Substitutions in an antibody Fv against a Bacteroidota arginine–tRNA ligase

A tyrosine on one of the target's helices was the landmark of this site, offering both an aromatic face for packing and a hydroxyl for hydrogen bonding. The target was arginine–tRNA ligase from Bacteroidota, possibly just one domain of it, and the binder was a 229-residue antibody Fv. Every structure and outcome here was computed, and none was measured.

Target sequence: MAAKEKSLIKLLYDYPTTVELAAQNLSPAMIANYVYDLAKEFNQFYQEITILKEEDSGKRTFRLALSEFTGNTIKSAMALLGIEVPERM

Starting Fv: VH: QVQLVQSGSELKKPGASVKVSCKASEYTSTHQFFNWVKQAPGQGFEWMGWIETKKGDLTYAQGFTGRFVFSLDTSVSTAYLQISSLKAEDTATYYCANRDLLGYFYWGQGTTVTVSS VL: DVVMTQTPPSLPVNPGEPASISCRSSQSDPVLRSLIILHWYLQKPGQSPQLLIYKASNRASGVPDRFSGSGSGTDFTLKISWVEAEDVGVYFCSQLLLFDLTFGGGTKLEIK

The two are predicted to dock like this:
Amino acid sequence: MAAKEKSLIKLLYDYPTTVELAAQNLSPAMIANYVYDLAKEFNQFYQEITILKEEDSGKRTFRLALSEFTGNTIKSAMALLGIEVPERM
Amino acid sequence: QVQLVQSGSELKKPGASVKVSCKASEYTSTHQFFNWVKQAPGQGFEWMGWIETKKGDLTYAQGFTGRFVFSLDTSVSTAYLQISSLKAEDTATYYCANRDLLGYFYWGQGTTVTVSS
Amino acid sequence: DVVMTQTPPSLPVNPGEPASISCRSSQSDPVLRSLIILHWYLQKPGQSPQLLIYKASNRASGVPDRFSGSGSGTDFTLKISWVEAEDVGVYFCSQLLLFDLTFGGGTKLEIK
Repeated sequence: MAAKEKSLIKLLYDYPTTVELAAQNLSPAMIANYVYDLAKEFNQFYQEITILKEEDSGKRTFRLALSEFTGNTIKSAMALLGIEVPERM
Repeated sequence: QVQLVQSGSELKKPGASVKVSCKASEYTSTHQFFNWVKQAPGQGFEWMGWIETKKGDLTYAQGFTGRFVFSLDTSVSTAYLQISSLKAEDTATYYCANRDLLGYFYWGQGTTVTVSS
Repeated sequence: DVVMTQTPPSLPVNPGEPASISCRSSQSDPVLRSLIILHWYLQKPGQSPQLLIYKASNRASGVPDRFSGSGSGTDFTLKISWVEAEDVGVYFCSQLLLFDLTFGGGTKLEIK
């Protein structure tokens, strides 16, 4: 398993705990920091995996699933930020 | 409400350098992204990249990876754009736009740089 | 790199008539296009851009309800249900995708 895949999976694993701690601490900053880190890792992952896209079809299927899960997690975190952070505009 | 105040307009000769400043009226502890945007006379907007306030990470857009340098001075809540070896095509209004993680932008008033021999 | 195609480039309108402006993203990846955050701005003559619509469909504070936005994925529309004299200026969209910001080419709205 590539290092970027492991880093991304670790962040995804930590999401439920991060949300719970942010709620306990009334801290939208914890969600904001999380989504920044996740989006940054996803951007790096996406650039690396695109370079290797002609590899095994099994690896491609796993990368697509990981990409979809990451995209959904980013959307979930952004939705939480939109609820918990006051309208700035 | 955050306001972004940019340094005044500049008239420069080719080959010179310019440093545009962008001061935030309130520097918050929240994670902020200072984006730089170029608008040449009579034209649309070109994103130049950003620098962020947490770690000082930055990104330059394609086409802005050479003569352009972003920097921060967090002690005075100010971001900087430095352009070296100025060329005639650098004549433009340069905006800073501060973005929070929700994607909302606050624009400065713009700084017009005119490069003329 | 992702391109935002904005149409029309020029939009002369009589006062009281509707106007419609379109932005389309060239992003083809289904996951990435689902993450697009699209905003609409108005730049009045001699001014900085001002936010009209954020996240495709939400009006910014102080923006009249005759402005509305719609769309998702790669296709987005700004509508003005009736144009007033103060609406003159250049409208443009911005696409934010993770960290990359892309602007539409702009639409100059003028009163006939």

Numbering is sequential along each chain. Binder residues are marked heavy or light, and all others belong to the target. In the starting model, that tyrosine, Tyr36, was surrounded by heavy His31, Phe33, Asp57 and Leu101 and light Phe99. Light CDR-L1 lay across Phe42, Tyr46, Ile74 and Lys75, while heavy CDR-H3 reached Leu81 and Arg88. Each step was compared with the template, meaning the best design up to that point.

Step 1. Light L98Y/F99H was predicted to be strongly deleterious. In the template, these CDR-L3 residues lay along one helix, light Leu98 against Phe42 and Asn43, and light Phe99 against Tyr36, Ala39 and Lys40. The variant could not be placed reliably on the target. Extra bulk at the first position or polarity at the second may have spoiled the fit.

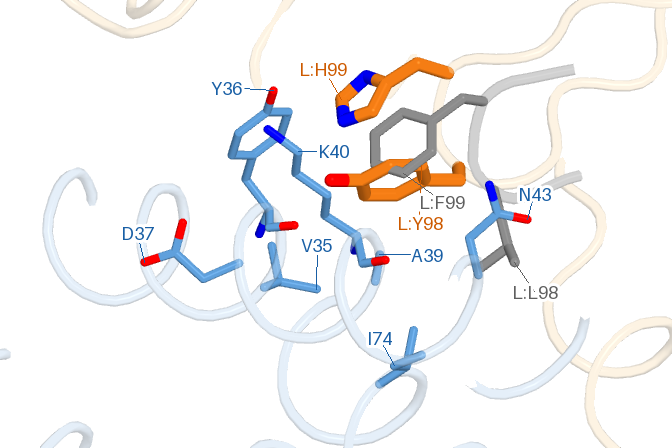
Light L98Y/F99H laid onto the template's pose near Tyr36, Ala39 and Asn43, with old side chains gray, new ones orange and target residues blue. These views use one predicted model apiece and draw its polar contacts as dashes; the text counts only contacts that most of the models share.

Step 2. With light V31P/L98I, the modelled interaction got weaker. Light Val31 had touched Phe42, Ser67 and Glu68, but proline kept only Ser67. Light Ile98 retained leucine's partners and added Ala39, while heavy Leu101 lost Tyr36 and heavy Leu102 lost Leu81. Proline's constrained backbone may have reshaped CDR-L1, although either substitution could have been responsible.

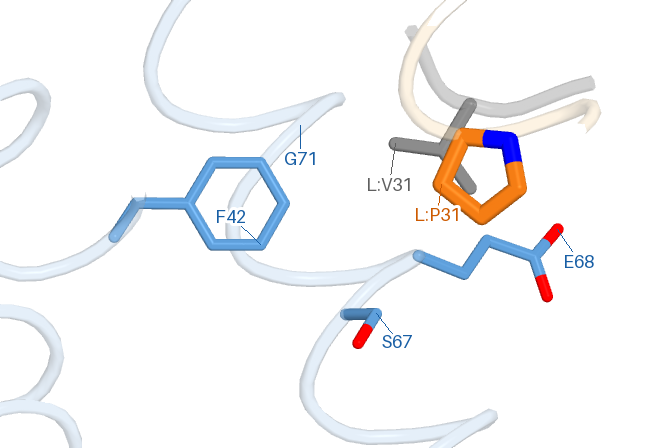
Light V31P beside Phe42, Ser67 and Glu68.

Step 3. Light K55N/L98T came out far behind in the prediction. Light Lys55, in CDR-L2, had made no lasting contact, whereas light Leu98 had rested on Phe42 and Asn43. No dependable binding arrangement emerged. Putting a short, polar threonine against an aromatic ring was the more obvious suspect, but an indirect effect of the asparagine remained possible.

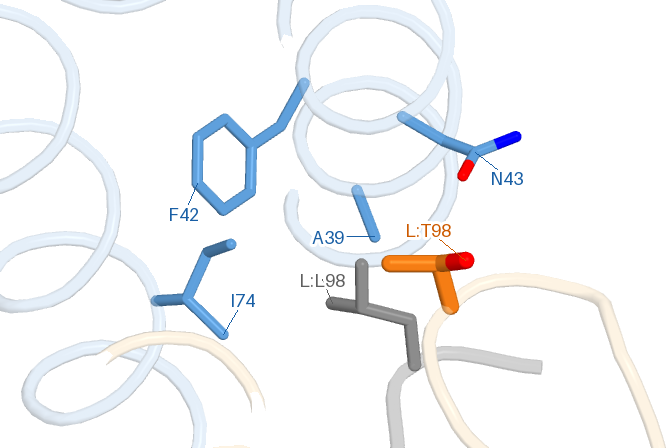
Light L98T near Ala39, Phe42, Asn43 and Ile74.

Step 4. Heavy R99S was predicted to be beneficial and became the template. Neither side chain at this CDR-H3 position touched the target consistently. Elsewhere, heavy Thr30 gained Ala32, heavy Leu101 gained Leu81 and light Leu98 gained Ala39, while light Phe99 lost Lys40. Removing a long, charged side chain may have let the neighboring loops settle more closely.

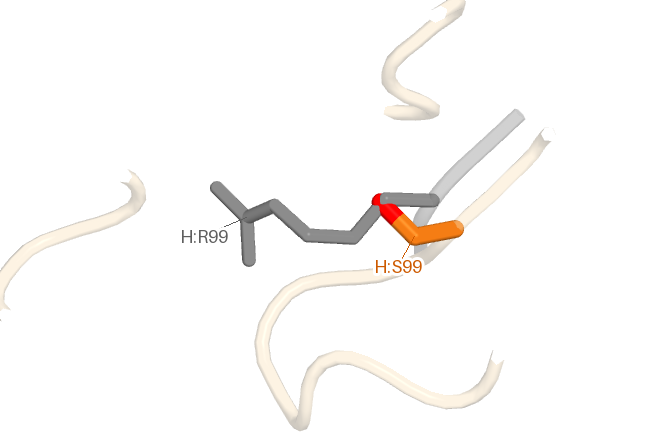
Heavy R99S, with no target residue close enough to be drawn.

Step 5. Heavy E52F/Y104N came out ahead in the prediction, and both substitutions were carried forward. Heavy Phe52, in CDR-H2, packed on Tyr36 as the glutamate had, now with a ring against a ring. In CDR-H3, heavy Asn104 gave up the tyrosine's contact with Arg88. Heavy His31 moved from Tyr36 to Ala32 and hydrogen-bonded to Asn33, and heavy Asp57 added packing on Tyr36. Neither substitution could be credited alone.

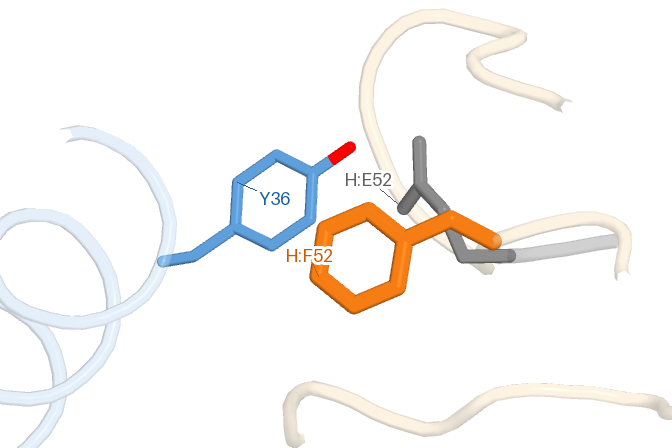
Heavy E52F beside Tyr36.

Step 6. Heavy K55R with light L32T/S34G/L35F was less likely to bind, by the model. Heavy Arg55 preserved the lysine's salt bridge to Asp37, so the visible damage lay mainly in CDR-L1. Light Thr32 only grazed Tyr46, where leucine had packed, and light Gly34 had no hydroxyl to maintain the hydrogen bond to Lys75. Light Phe35 kept Ile74 and Lys75 but exchanged Phe42 for Gly71. Heavy Leu102 also lost Leu81 and Gly82.

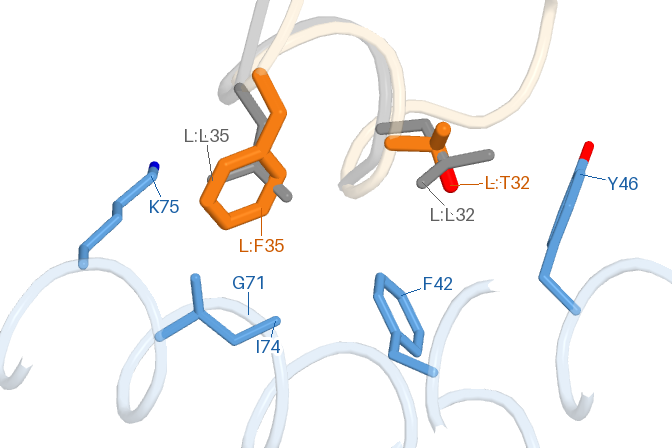
Light L35F/L32T among Phe42, Tyr46, Ile74 and Lys75.

Step 7. Light L35V alone made the modelled interaction much weaker. Leucine had spanned Phe42, Ile74 and the side of Lys75, whereas valine reached only Lys75. A new contact between light Leu98 and Phe42 did not compensate. Valine is also hydrophobic, but it is shorter and branches next to the backbone, which suggested that this position depended on reach and shape.

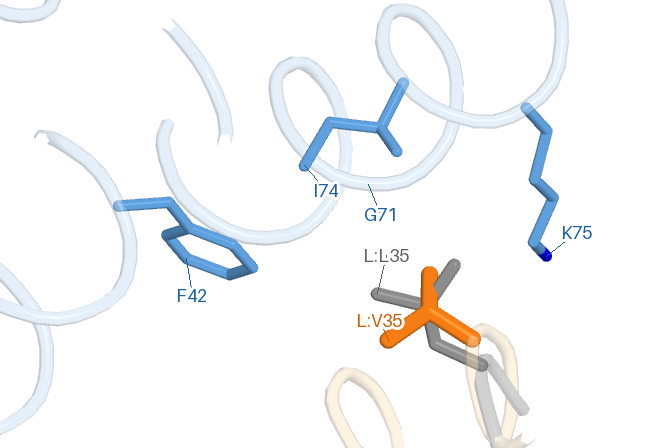
Light L35V near Phe42, Gly71, Ile74 and Lys75.

Step 8. Heavy H31N/W50V with light V31T/L32F was far inferior by the score. Heavy Asn31 lost histidine's hold on Ala32 and Asn33, and heavy Val50 lost tryptophan's packing on Tyr36. Light Thr31 kept Phe42 but released Ser67 and Glu68. Light Phe32 touched both Phe42 and Tyr46, yet heavy Leu101 slipped off Tyr36 and light Phe99 off Met78. Thinner packing around Tyr36 probably contributed.

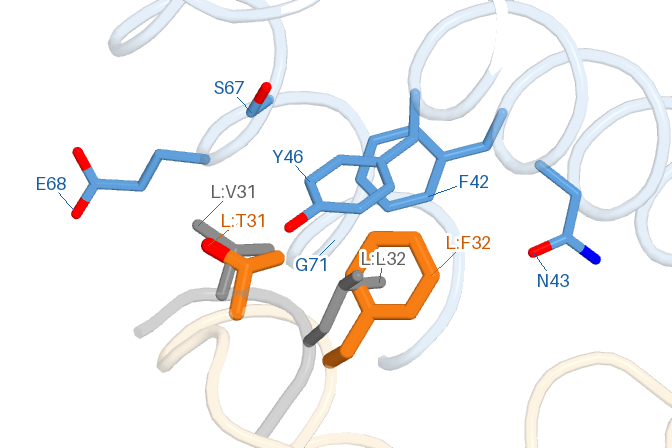
Light V31T/L32F near Phe42, Tyr46, Ser67 and Glu68.

Step 9. Heavy F52E/N104R was predicted to be neutral, so the template stayed. The restored heavy Glu52 still packed on Tyr36, and heavy Arg104, like the asparagine, found no steady partner. Surrounding contacts shuffled, with heavy His31 returning from Ala32 to Tyr36. A ring at heavy 52 therefore seemed dispensable. The gain in step 5 might have owed something to removing heavy Tyr104, though that was never tested alone.

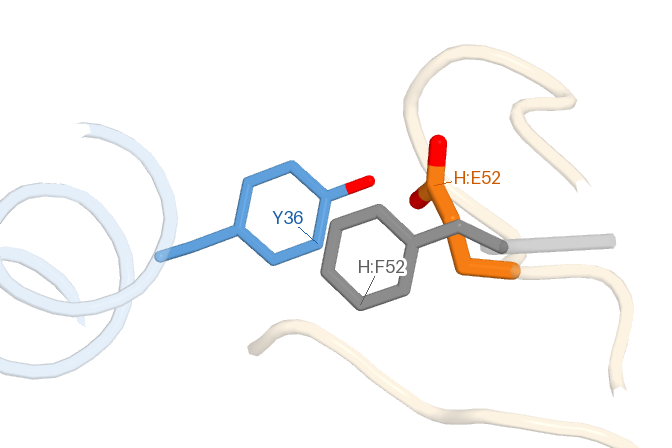
Heavy F52E beside Tyr36.

Step 10. Heavy F33V/L101T with light D29V/L98V was much less likely to bind, by the model. Heavy Phe33 had packed on Tyr36, and heavy Leu101 on Ala32, Val35, Tyr36 and Leu81. Light Asp29 had hydrogen-bonded to Tyr46, which a valine side chain cannot do, and light Leu98 had met Ala39 and Asn43. With all these positions altered, no convincing complex formed in the model, and the individual costs could not be separated.

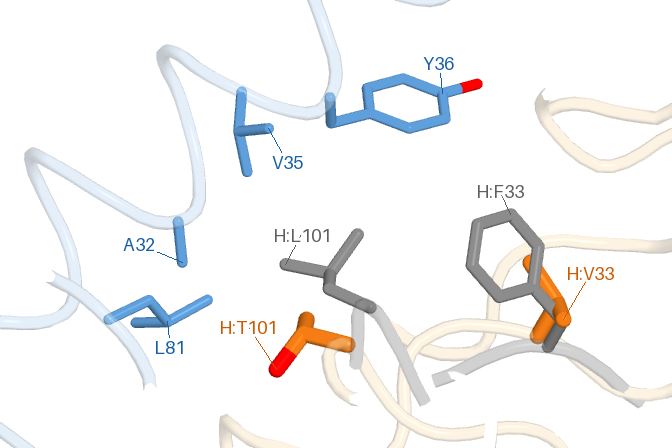
Heavy L101T/F33V laid onto the template's pose near Ala32, Val35, Tyr36 and Leu81.

Step 11. Heavy K54A/L58I/F105I with light L96N made the modelled interaction stronger, and the whole set entered the template. None of these positions held a steady target contact before or after, and the only difference seen was that heavy Leu102 lost Gly82. The contacts did not explain the gain. Better support for the binding loops was one possibility.

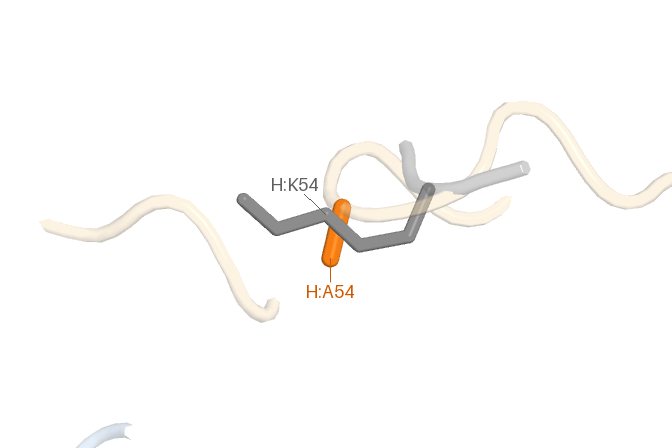
Heavy K54A, with no target residue near enough to be shown.

Step 12. Heavy Q32N left the prediction essentially unchanged and was not kept. This CDR-H1 residue had no lasting contact as either glutamine or asparagine. Shortening an amide side chain that was not engaged with the target apparently mattered little.

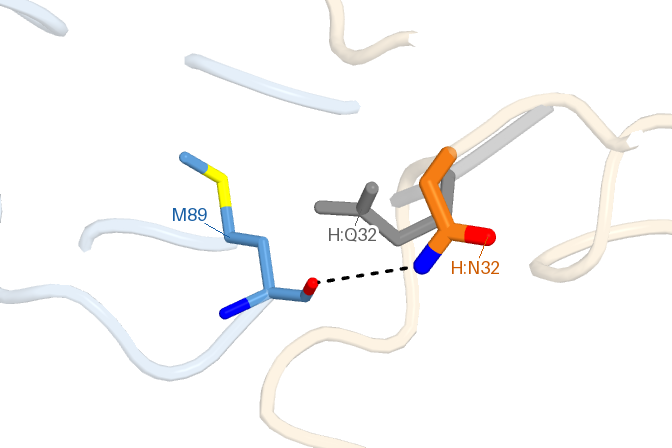
Heavy Q32N with Met89 nearby.

Step 13. Heavy L102I with light V31P/L32I/L35D came out behind in the prediction. Heavy Ile102 kept Met78 and Leu81, but CDR-L1 loosened. Light Pro31 lost valine's partners and merely brushed Leu64, light Ile32 lost Phe42, and light Asp35 left Ile74 and scarcely met Lys75. Light Ser34 also lost its hydrogen bond. Aspartate formed no salt bridge with Lys75, suggesting that opposite charge was a poor replacement for leucine's packing. Why this cost less than light L35V alone was unclear.

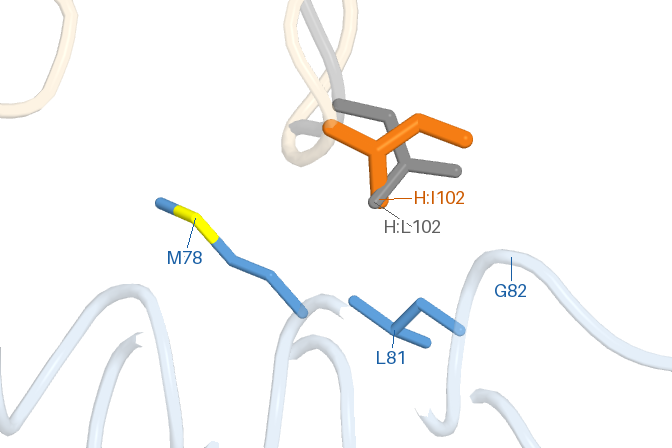
Heavy L102I beside Met78, Leu81 and Gly82.

Step 14. Light L98A was predicted to be deleterious. Alanine still touched Asn43, as leucine had, and light Phe99 regained Lys40, so no lost partner accounted for the result. A methyl group presumably filled the space less well. Because it came alone, this substitution gave the clearest evidence for light Leu98.

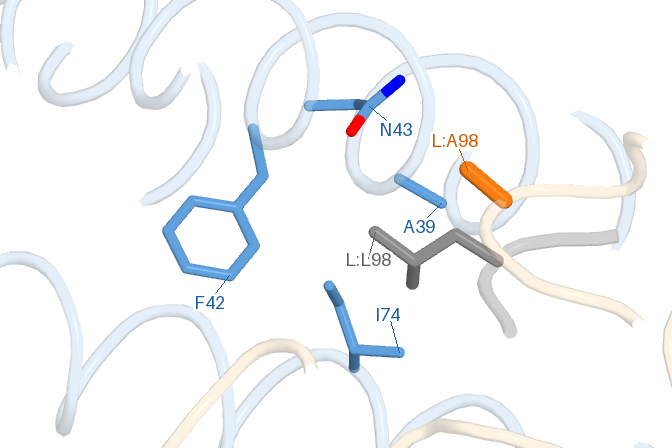
Light L98A near Ala39, Phe42, Asn43 and Ile74.

Step 15. Heavy Q32N/K55Y came out level in the prediction, and the template was retained. Heavy Asn32 again made no steady contact. Heavy Lys55 had packed on Tyr36 and formed a salt bridge with Asp37. Tyrosine instead hydrogen-bonded to Asn33 and Asp37 and packed on both, as well as on Tyr36. Since heavy Q32N alone had been neutral, these interactions appeared to be a fair exchange for the charge pair.

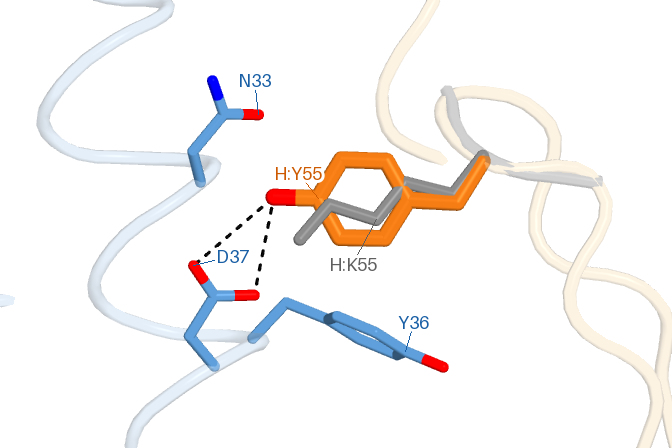
Heavy K55Y beside Asn33, Tyr36 and Asp37.

Step 16. With heavy K55T and light V31A/L32I/F99Y, the modelled interaction got weaker. Heavy Thr55 lost the link to Asp37 and hardly reached Tyr36. Light Ala31 kept only Ser67, although light Ile32 held both Phe42 and Tyr46. Light Tyr99 retained Ala39 but lost Tyr36 and Met78, perhaps because its hydroxyl fitted poorly there. A new hydrogen bond from light Asp100 to Asn43 did not make up the difference.

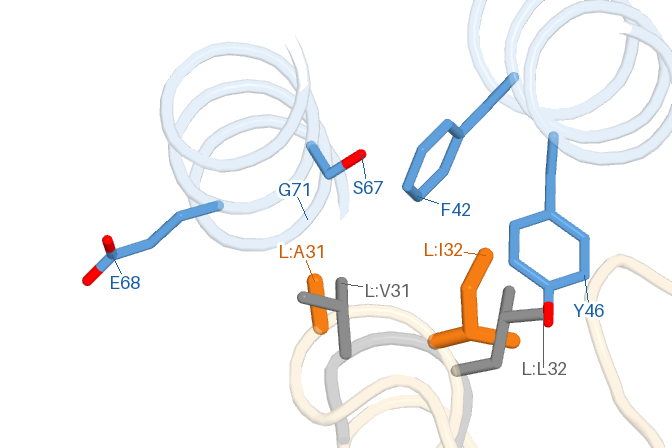
Light V31A/L32I near Phe42, Tyr46, Ser67 and Glu68.

The best design overall was the template from step 11, carrying heavy E52F/K54A/L58I/R99S/Y104N/F105I and light L96N. It came out far ahead of the start in the prediction, with a confidently modelled interface.

Final Fv: VH: QVQLVQSGSELKKPGASVKVSCKASEYTSTHQFFNWVKQAPGQGFEWMGWIFTAKGDITYAQGFTGRFVFSLDTSVSTAYLQISSLKAEDTATYYCANSDLLGNIYWGQGTTVTVSS VL: DVVMTQTPPSLPVNPGEPASISCRSSQSDPVLRSLIILHWYLQKPGQSPQLLIYKASNRASGVPDRFSGSGSGTDFTLKISWVEAEDVGVYFCSQNLLFDLTFGGGTKLEIK

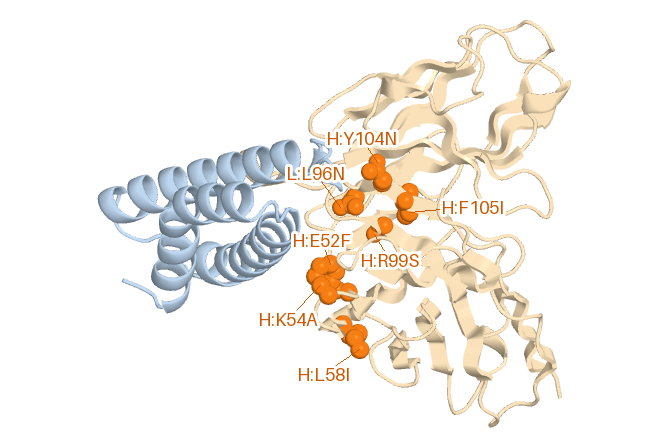
The whole final complex, with the target pale blue, the binder pale orange and side chains that differ from the start as orange spheres.

The predictions favored a binder that enclosed Tyr36, here with heavy Phe33, Trp50, Phe52 and Asp57 and light Phe99, although glutamate also served at heavy 52. Beside that cluster, heavy His31 hydrogen-bonded to Asn33, and heavy 55 suited a long side chain able to bond with Asp37, either lysine or tyrosine. Heavy Leu101 and Leu102 supplied nonpolar cover for Ala32, Val35, Met78 and Leu81.

On the light chain, the model preferred leucine at 35, against Ile74 and Lys75, and at 98, against Asn43. These were the best-supported preferences, since each position was tested alone. Evidence from combined substitutions also favored light Val31 and Leu32 over Phe42 and Tyr46, flanked by hydrogen bonds from light Asp29 to Tyr46 and light Ser34 to Lys75.

The predictions argued against shortening those light-chain leucines and, less directly, against proline at light 31 or polar replacements in the hydrophobic contacts. Gains came mostly from positions with little direct contact, most clearly a small serine in place of arginine at heavy 99.